The target is Ycf54 from the PX clade.

Target sequence: MIIKKSKLSNDEKFVAKYYFVAASNKFLLLSEPLEEILRERVQHYKRIKKPIDFWLLRSPAFLQSEQMKEFKDSLANDCCAIVSTQQSFIVWLKLRLNHVAKGEFFAPTLDIPKPLSFDAKS

Starting binder: MARRVDFDEFEDFDETAEEIYEEVSEEFAEKLASGSMTEEDLEDQYRFWEKFLRLMIRELRRQ

All structures and binding changes here are computed predictions, not measurements.

F to Y at position 28: keep or toss, binding-wise? The binder's F28, in helix 1, has no steady target contact.

Result: Either; predicted binding is about the same, so the starting design remains the running best. Y28 also makes no steady contact, which probably leaves its hydroxyl little to do.

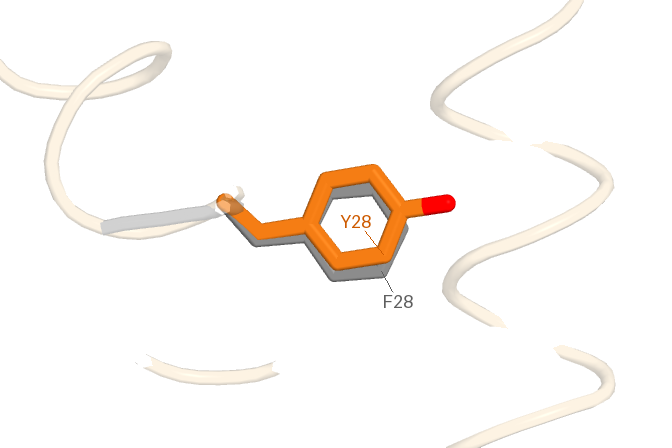
F to Y at binder position 28, with no target residue near enough to draw; close-ups show old side chains gray, new ones orange and target residues blue. Each close-up shows one of several predicted models, with close polar atoms joined by dashes; a bond that most other predictions lack is treated as absent in the text.

Would E to Q at position 18, E to D at 26 and Q to I at 45 make the binder better? E18 salt-bridges target R58 and touches F118, E26 lies along target K114 to L116, and Q45 hydrogen-bonds to target I52's backbone.

Result: Probably not; it looks worse and is dropped. Q18 trades the salt bridge for a bond to target F118's backbone, the shorter D26 only grazes L116, and I45 loses its hydrogen bond. Any of these could be responsible.

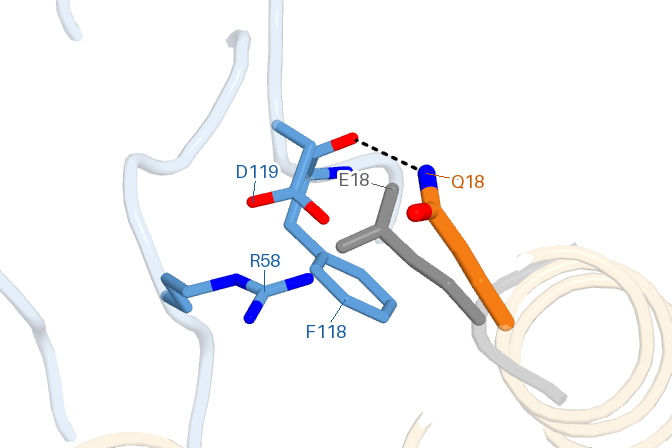
E to Q at position 18, with target R58, F118 and D119.

Does M to Q at position 56 favour binding or disfavour it? M56, in helix 2, rests against target L56 and F118.

Result: Neither, the prediction suggests, and M stays. Q56 loses target F118 but hydrogen-bonds to L56's backbone, plausibly an even trade.

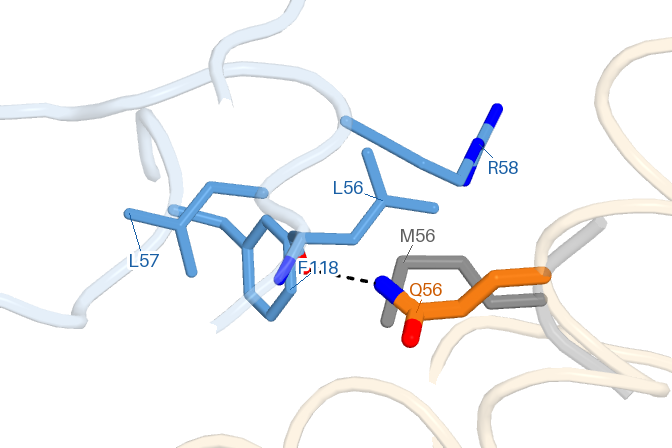
M to Q at position 56, with target L56, L57, R58 and F118.

Does the variant with Y to F at position 46 lose affinity? Y46, in helix 2, contacts target Y45, K46 and I52 and hydrogen-bonds to the backbones of Y45 and K50.

Result: No, predicted affinity is preserved, though without a gain Y stays. F46 keeps the packing and loses the hydrogen bonds, suggesting the hydroxyl is dispensable.

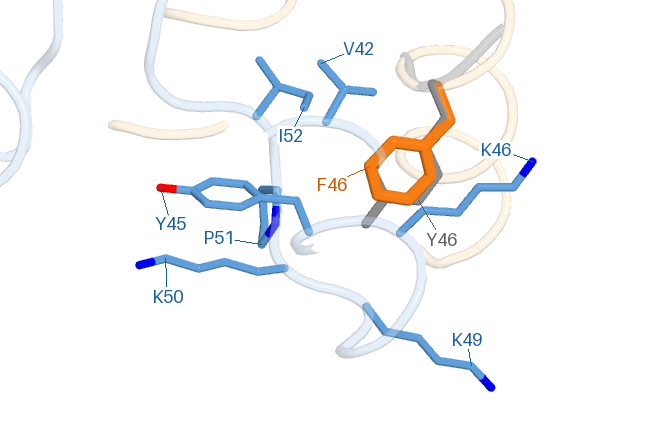
Y to F at position 46, with target Y45, K46, K50 and I52.

With L to I at position 32, is binding tightened or loosened? L32, in helix 1, touches target P51 and D53.

Result: Seemingly neither in the model, so L stays. The similarly hydrophobic I32 keeps both contacts and adds target W55, while binder E26 loses its packing along target K114 to L116.

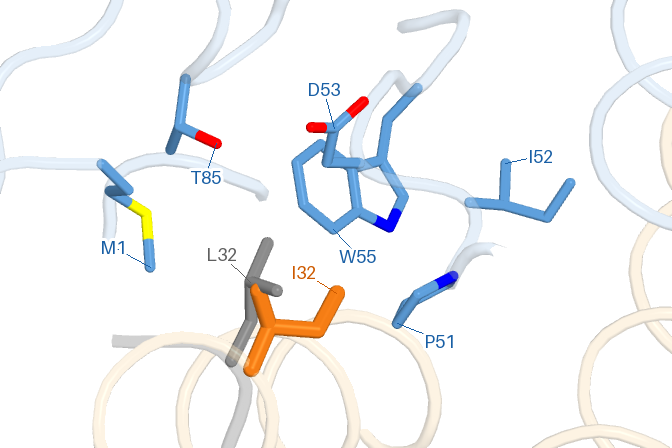
L to I at position 32, with target P51, D53 and W55.

E to Y at position 50: keep or toss? E50, in helix 2, hydrogen-bonds to target Q43 and salt-bridges K46.

Result: Toss; predicted binding worsens sharply. The variant has no reliable pose, so its contacts are unknown. A bulky, uncharged ring may fit this polar patch poorly.

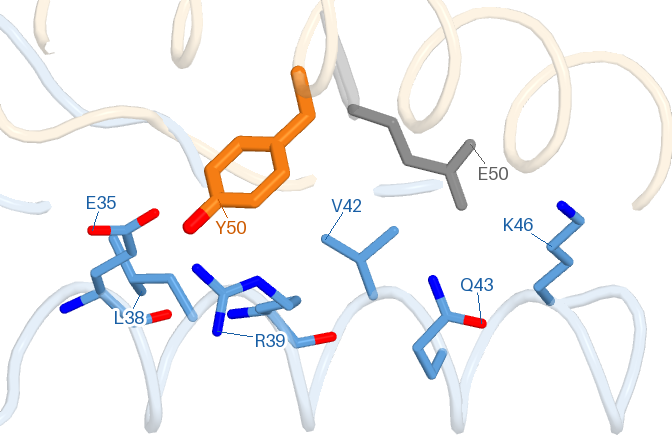
E to Y at position 50, overlaid on the earlier pose, with target Q43 and K46.

Would L to E at position 60 make the binder better? L60, late in helix 2, sits against target L29 and R58.

Result: Probably not; it looks far worse and is discarded. No convincing complex emerges. Despite the nearby arginine, this spot probably needs hydrophobic packing more than a negative charge.

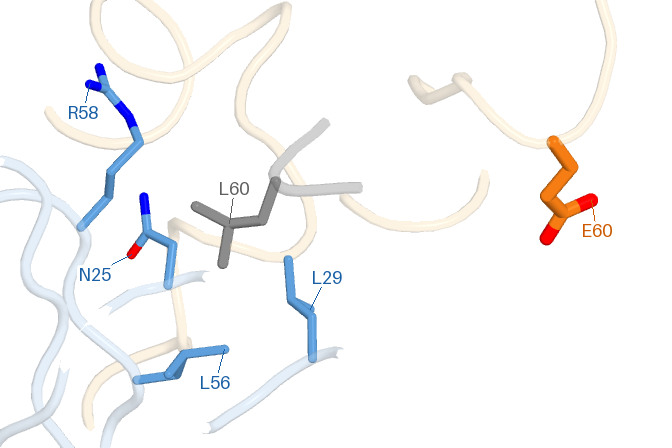
L to E at position 60, overlaid on the earlier pose, with target L29 and R58.

Do E to S at position 22, E to Q at 26 and L to I at 32 favour binding or disfavour it? In helix 1, E22 touches target S117 and F118, E26 follows K114 to L116, and L32 meets P51 and D53.

Result: Neither, as modelled, and none is retained. S22 hydrogen-bonds to target L116's backbone, Q26 touches only P115, and I32 keeps both partners. Contacts along this target loop can apparently rearrange at little net cost.

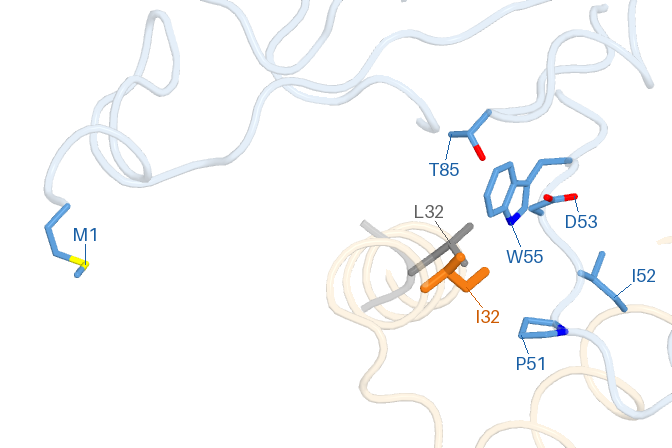
L to I at position 32, with target P51, D53 and W55.

Does the variant with Y to K at position 21 lose affinity? Y21, in helix 1, hydrogen-bonds to target L56's backbone and leans on F118.

Result: Yes, much predicted affinity is lost, so Y stays. K21 still touches target F118 but loses the hydrogen bond, and binder F13 and E22 both let go of F118. The rigid ring probably organizes this cluster as a flexible lysine cannot.

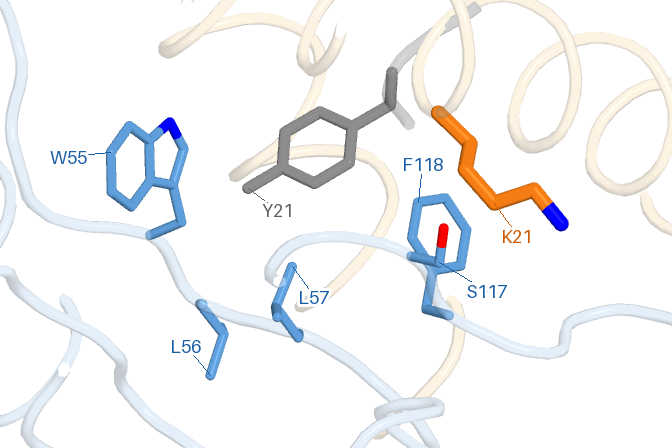
Y to K at position 21, with target L56 and F118.

With E to Y at position 26, L to Q at 32 and Y to E at 46, is binding tightened or loosened? E26 runs along target K114 to L116, L32 touches P51 and D53, and Y46 meets Y45, K46, K50 and I52.

Result: Loosened, by the look of the prediction, and the set is dropped. Y26 adds hydrogen bonds to target S117, Q32 loses D53, and E46 bonds to Q43 and K46 but abandons its other partners. Lost packing may outweigh the new polar contacts, though no single substitution can be blamed.

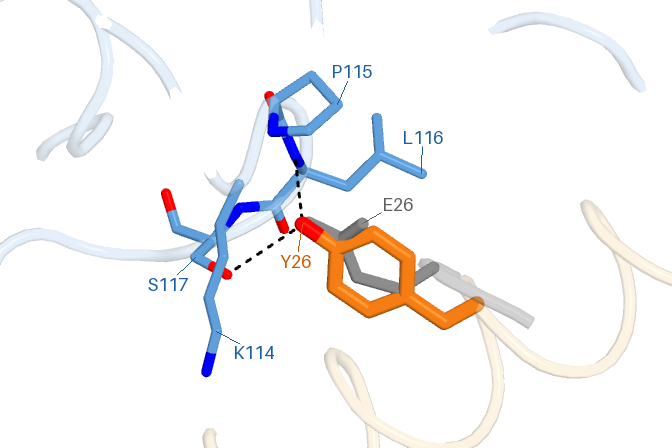
E to Y at position 26, with target K114, P115, L116 and S117.

S to I at position 25: keep or toss? S25, in helix 1, lies against target L116.

Result: Toss; predicted binding worsens greatly. The model cannot place this binder with confidence. A branched isoleucine may simply be too large for the space serine occupies.

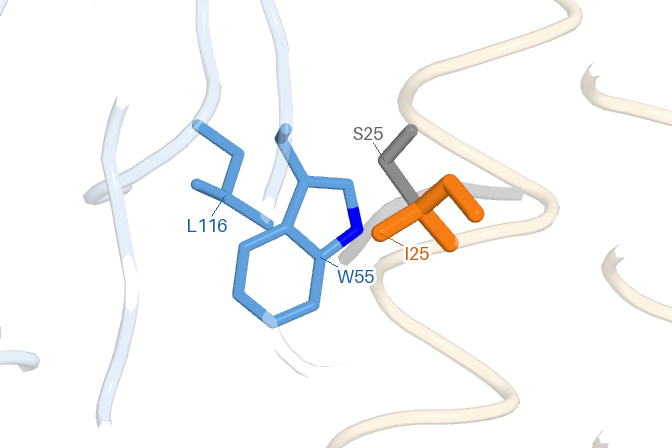
S to I at position 25, overlaid on the earlier pose, with target W55 and L116.

Would E to Q at position 22, M to K at 37 and I to L at 57 make the binder better? E22 contacts target S117 and F118, M37 in the connecting loop brushes P51, and I57 meets E35 and L56.

Result: Probably not; it looks unchanged, and the running best stands. Q22 and L57 keep their partners, as conservative substitutions often do, and K37 loses only a marginal contact.

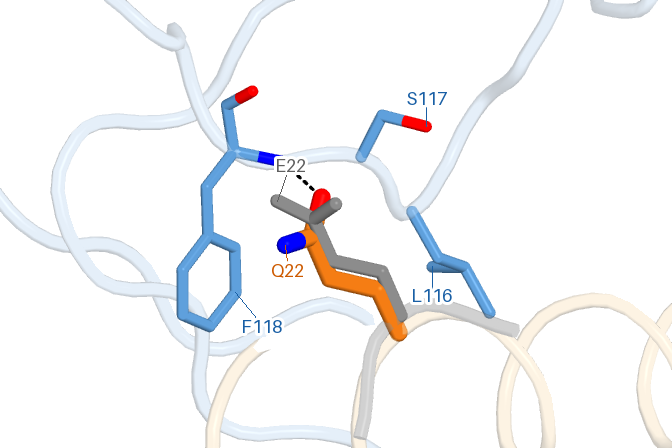
E to Q at position 22, with target L116, S117 and F118.

Do E to R at position 19, L to M at 42 and M to Q at 56 favour binding or disfavour it? E19 has no steady target contact, L42 touches target K49 and P51, and M56 touches target L56 and F118.

Result: They favour predicted binding, and this becomes the running best. R19 makes no steady contact, M42 meets target K50 and P51, and Q56 meets L56 and R58. Binder F13 also reaches target R58, while binder E50 loses its salt bridge. Q56 alone was neutral, so the gain probably involves the other substitutions or their combination.

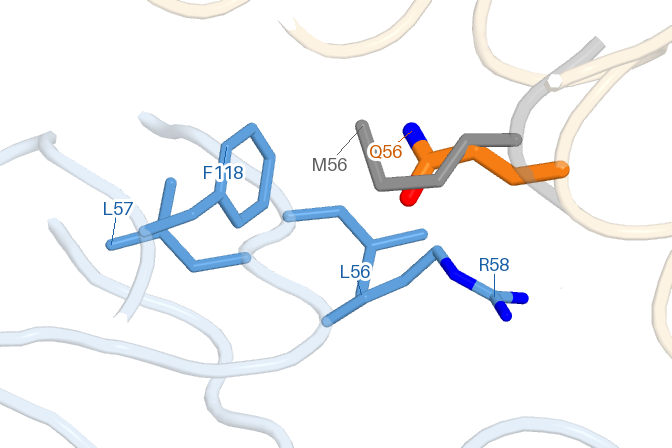
M to Q at position 56, with target L56, L57, R58 and F118.

Does the new running best lose affinity with F to Y at position 28? F28 still has no steady target contact.

Result: No, predicted affinity is preserved, and F stays. As in the first step, Y28 finds no steady partner.

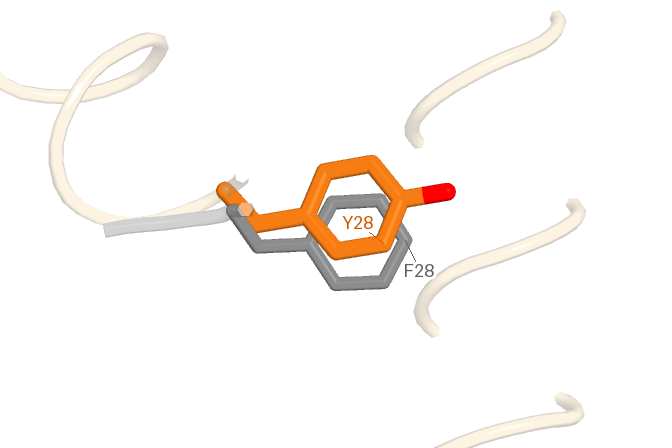
F to Y at position 28, with no target residue close enough to draw.

With A to V at position 29, is binding tightened or loosened? A29, in helix 1, faces target W55.

Result: Loosened, the model suggests, so A stays. V29 still touches target W55, but binder E26 loses target K114 and L116. The added bulk may nudge the helix away.

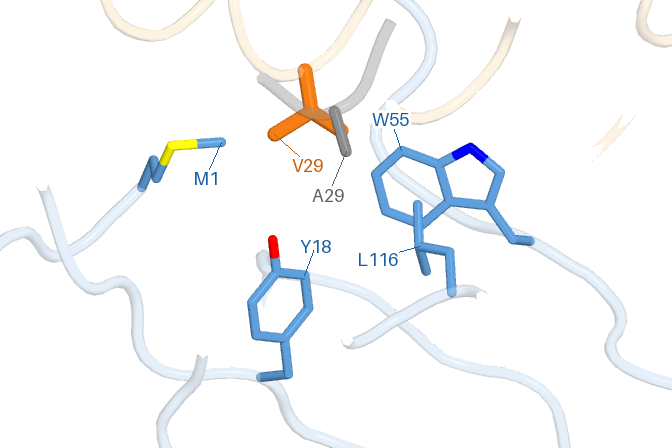
A to V at position 29, with target Y18, W55 and L116.

W to M at position 49: keep or toss? W49, in helix 2, contacts target L38, V42, I52 and F54 and hydrogen-bonds to F54's backbone.

Result: Keep; predicted binding improves, giving a new running best. M49 gives up the hydrogen bond and target L38 but reaches W55. Binder E50 regains its salt bridge to target K46, and binder L53 trades target R39 for L56. A slimmer, flexible side chain may let the helix settle better into this hydrophobic patch.

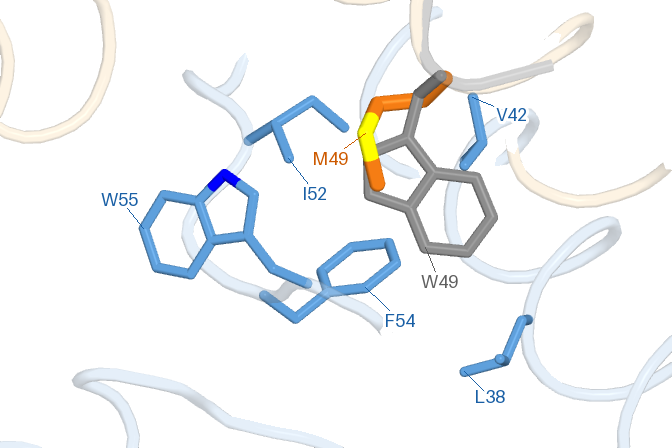
W to M at position 49, with target L38, V42, I52, F54 and W55.

Would A to V at position 29 make the binder better now that it carries M49? A29 still rests on target W55.

Result: Probably not; it looks far worse and is dropped. V29 keeps that contact, while binder E26 loses target P115 and L116. Crowding again seems likely, but the contacts do not explain the larger penalty.

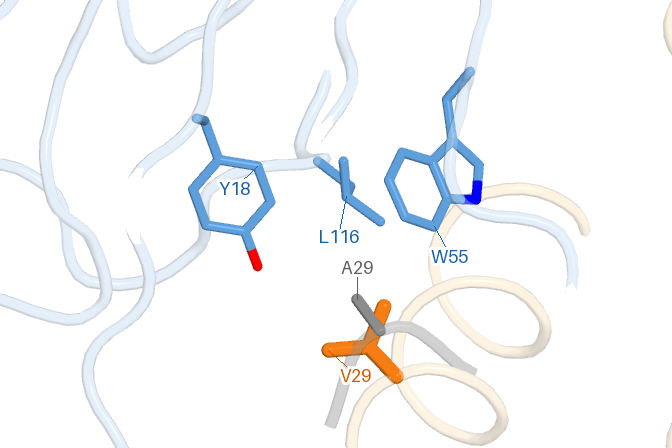
A to V at position 29, with target Y18, W55 and L116.

Does I to E at position 57 favour binding or disfavour it? I57, in helix 2, touches target E35 and L56.

Result: It disfavours predicted binding, so I stays. E57 loses target L56 and sits beside E35, where like charges probably repel. Binder R61 also loses its salt bridge to target E35, and binder E50 its bond to target Q43.

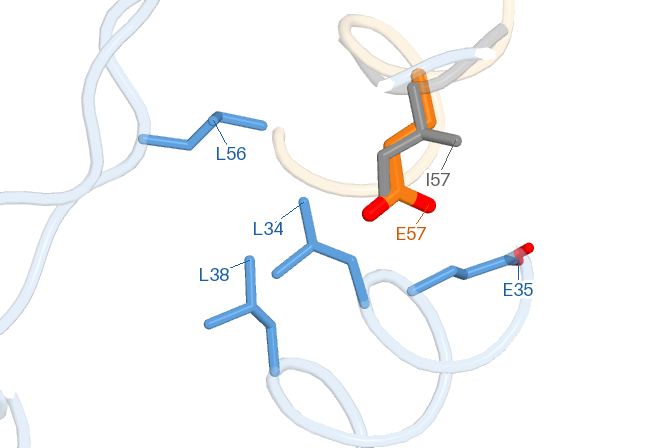
I to E at position 57, with target L34, E35, L38 and L56.

The best design overall carries R19, M42, M49 and Q56, and is predicted to bind better than the start, with a confidently modelled interface.

Final binder: MARRVDFDEFEDFDETAERIYEEVSEEFAEKLASGSMTEEDMEDQYRFMEKFLRLQIRELRRQ

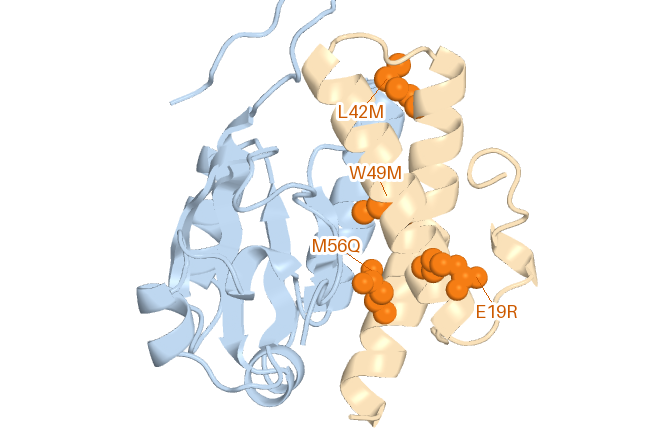
The final complex, with the target pale blue, the binder pale orange and substituted side chains as orange spheres.

What does this target want from a binder? On helix 1, the predictions favour Y21 reaching target L56 and F118, and small residues at 25 and 29, against target L116 and W55. On helix 2, they favour methionine over tryptophan at 49, in the target's V42, I52, F54 and W55 patch, and hydrophobic residues at 57 and 60, against target L56 and L29. Binder E50 suits target Q43 and K46, and either Y or F serves at binder position 46. R19, M42 and Q56 are favoured only as a set.

The predictions argue against branched bulk at binder positions 25 and 29, lysine at 21, tyrosine at 50 and glutamate at 57 or 60.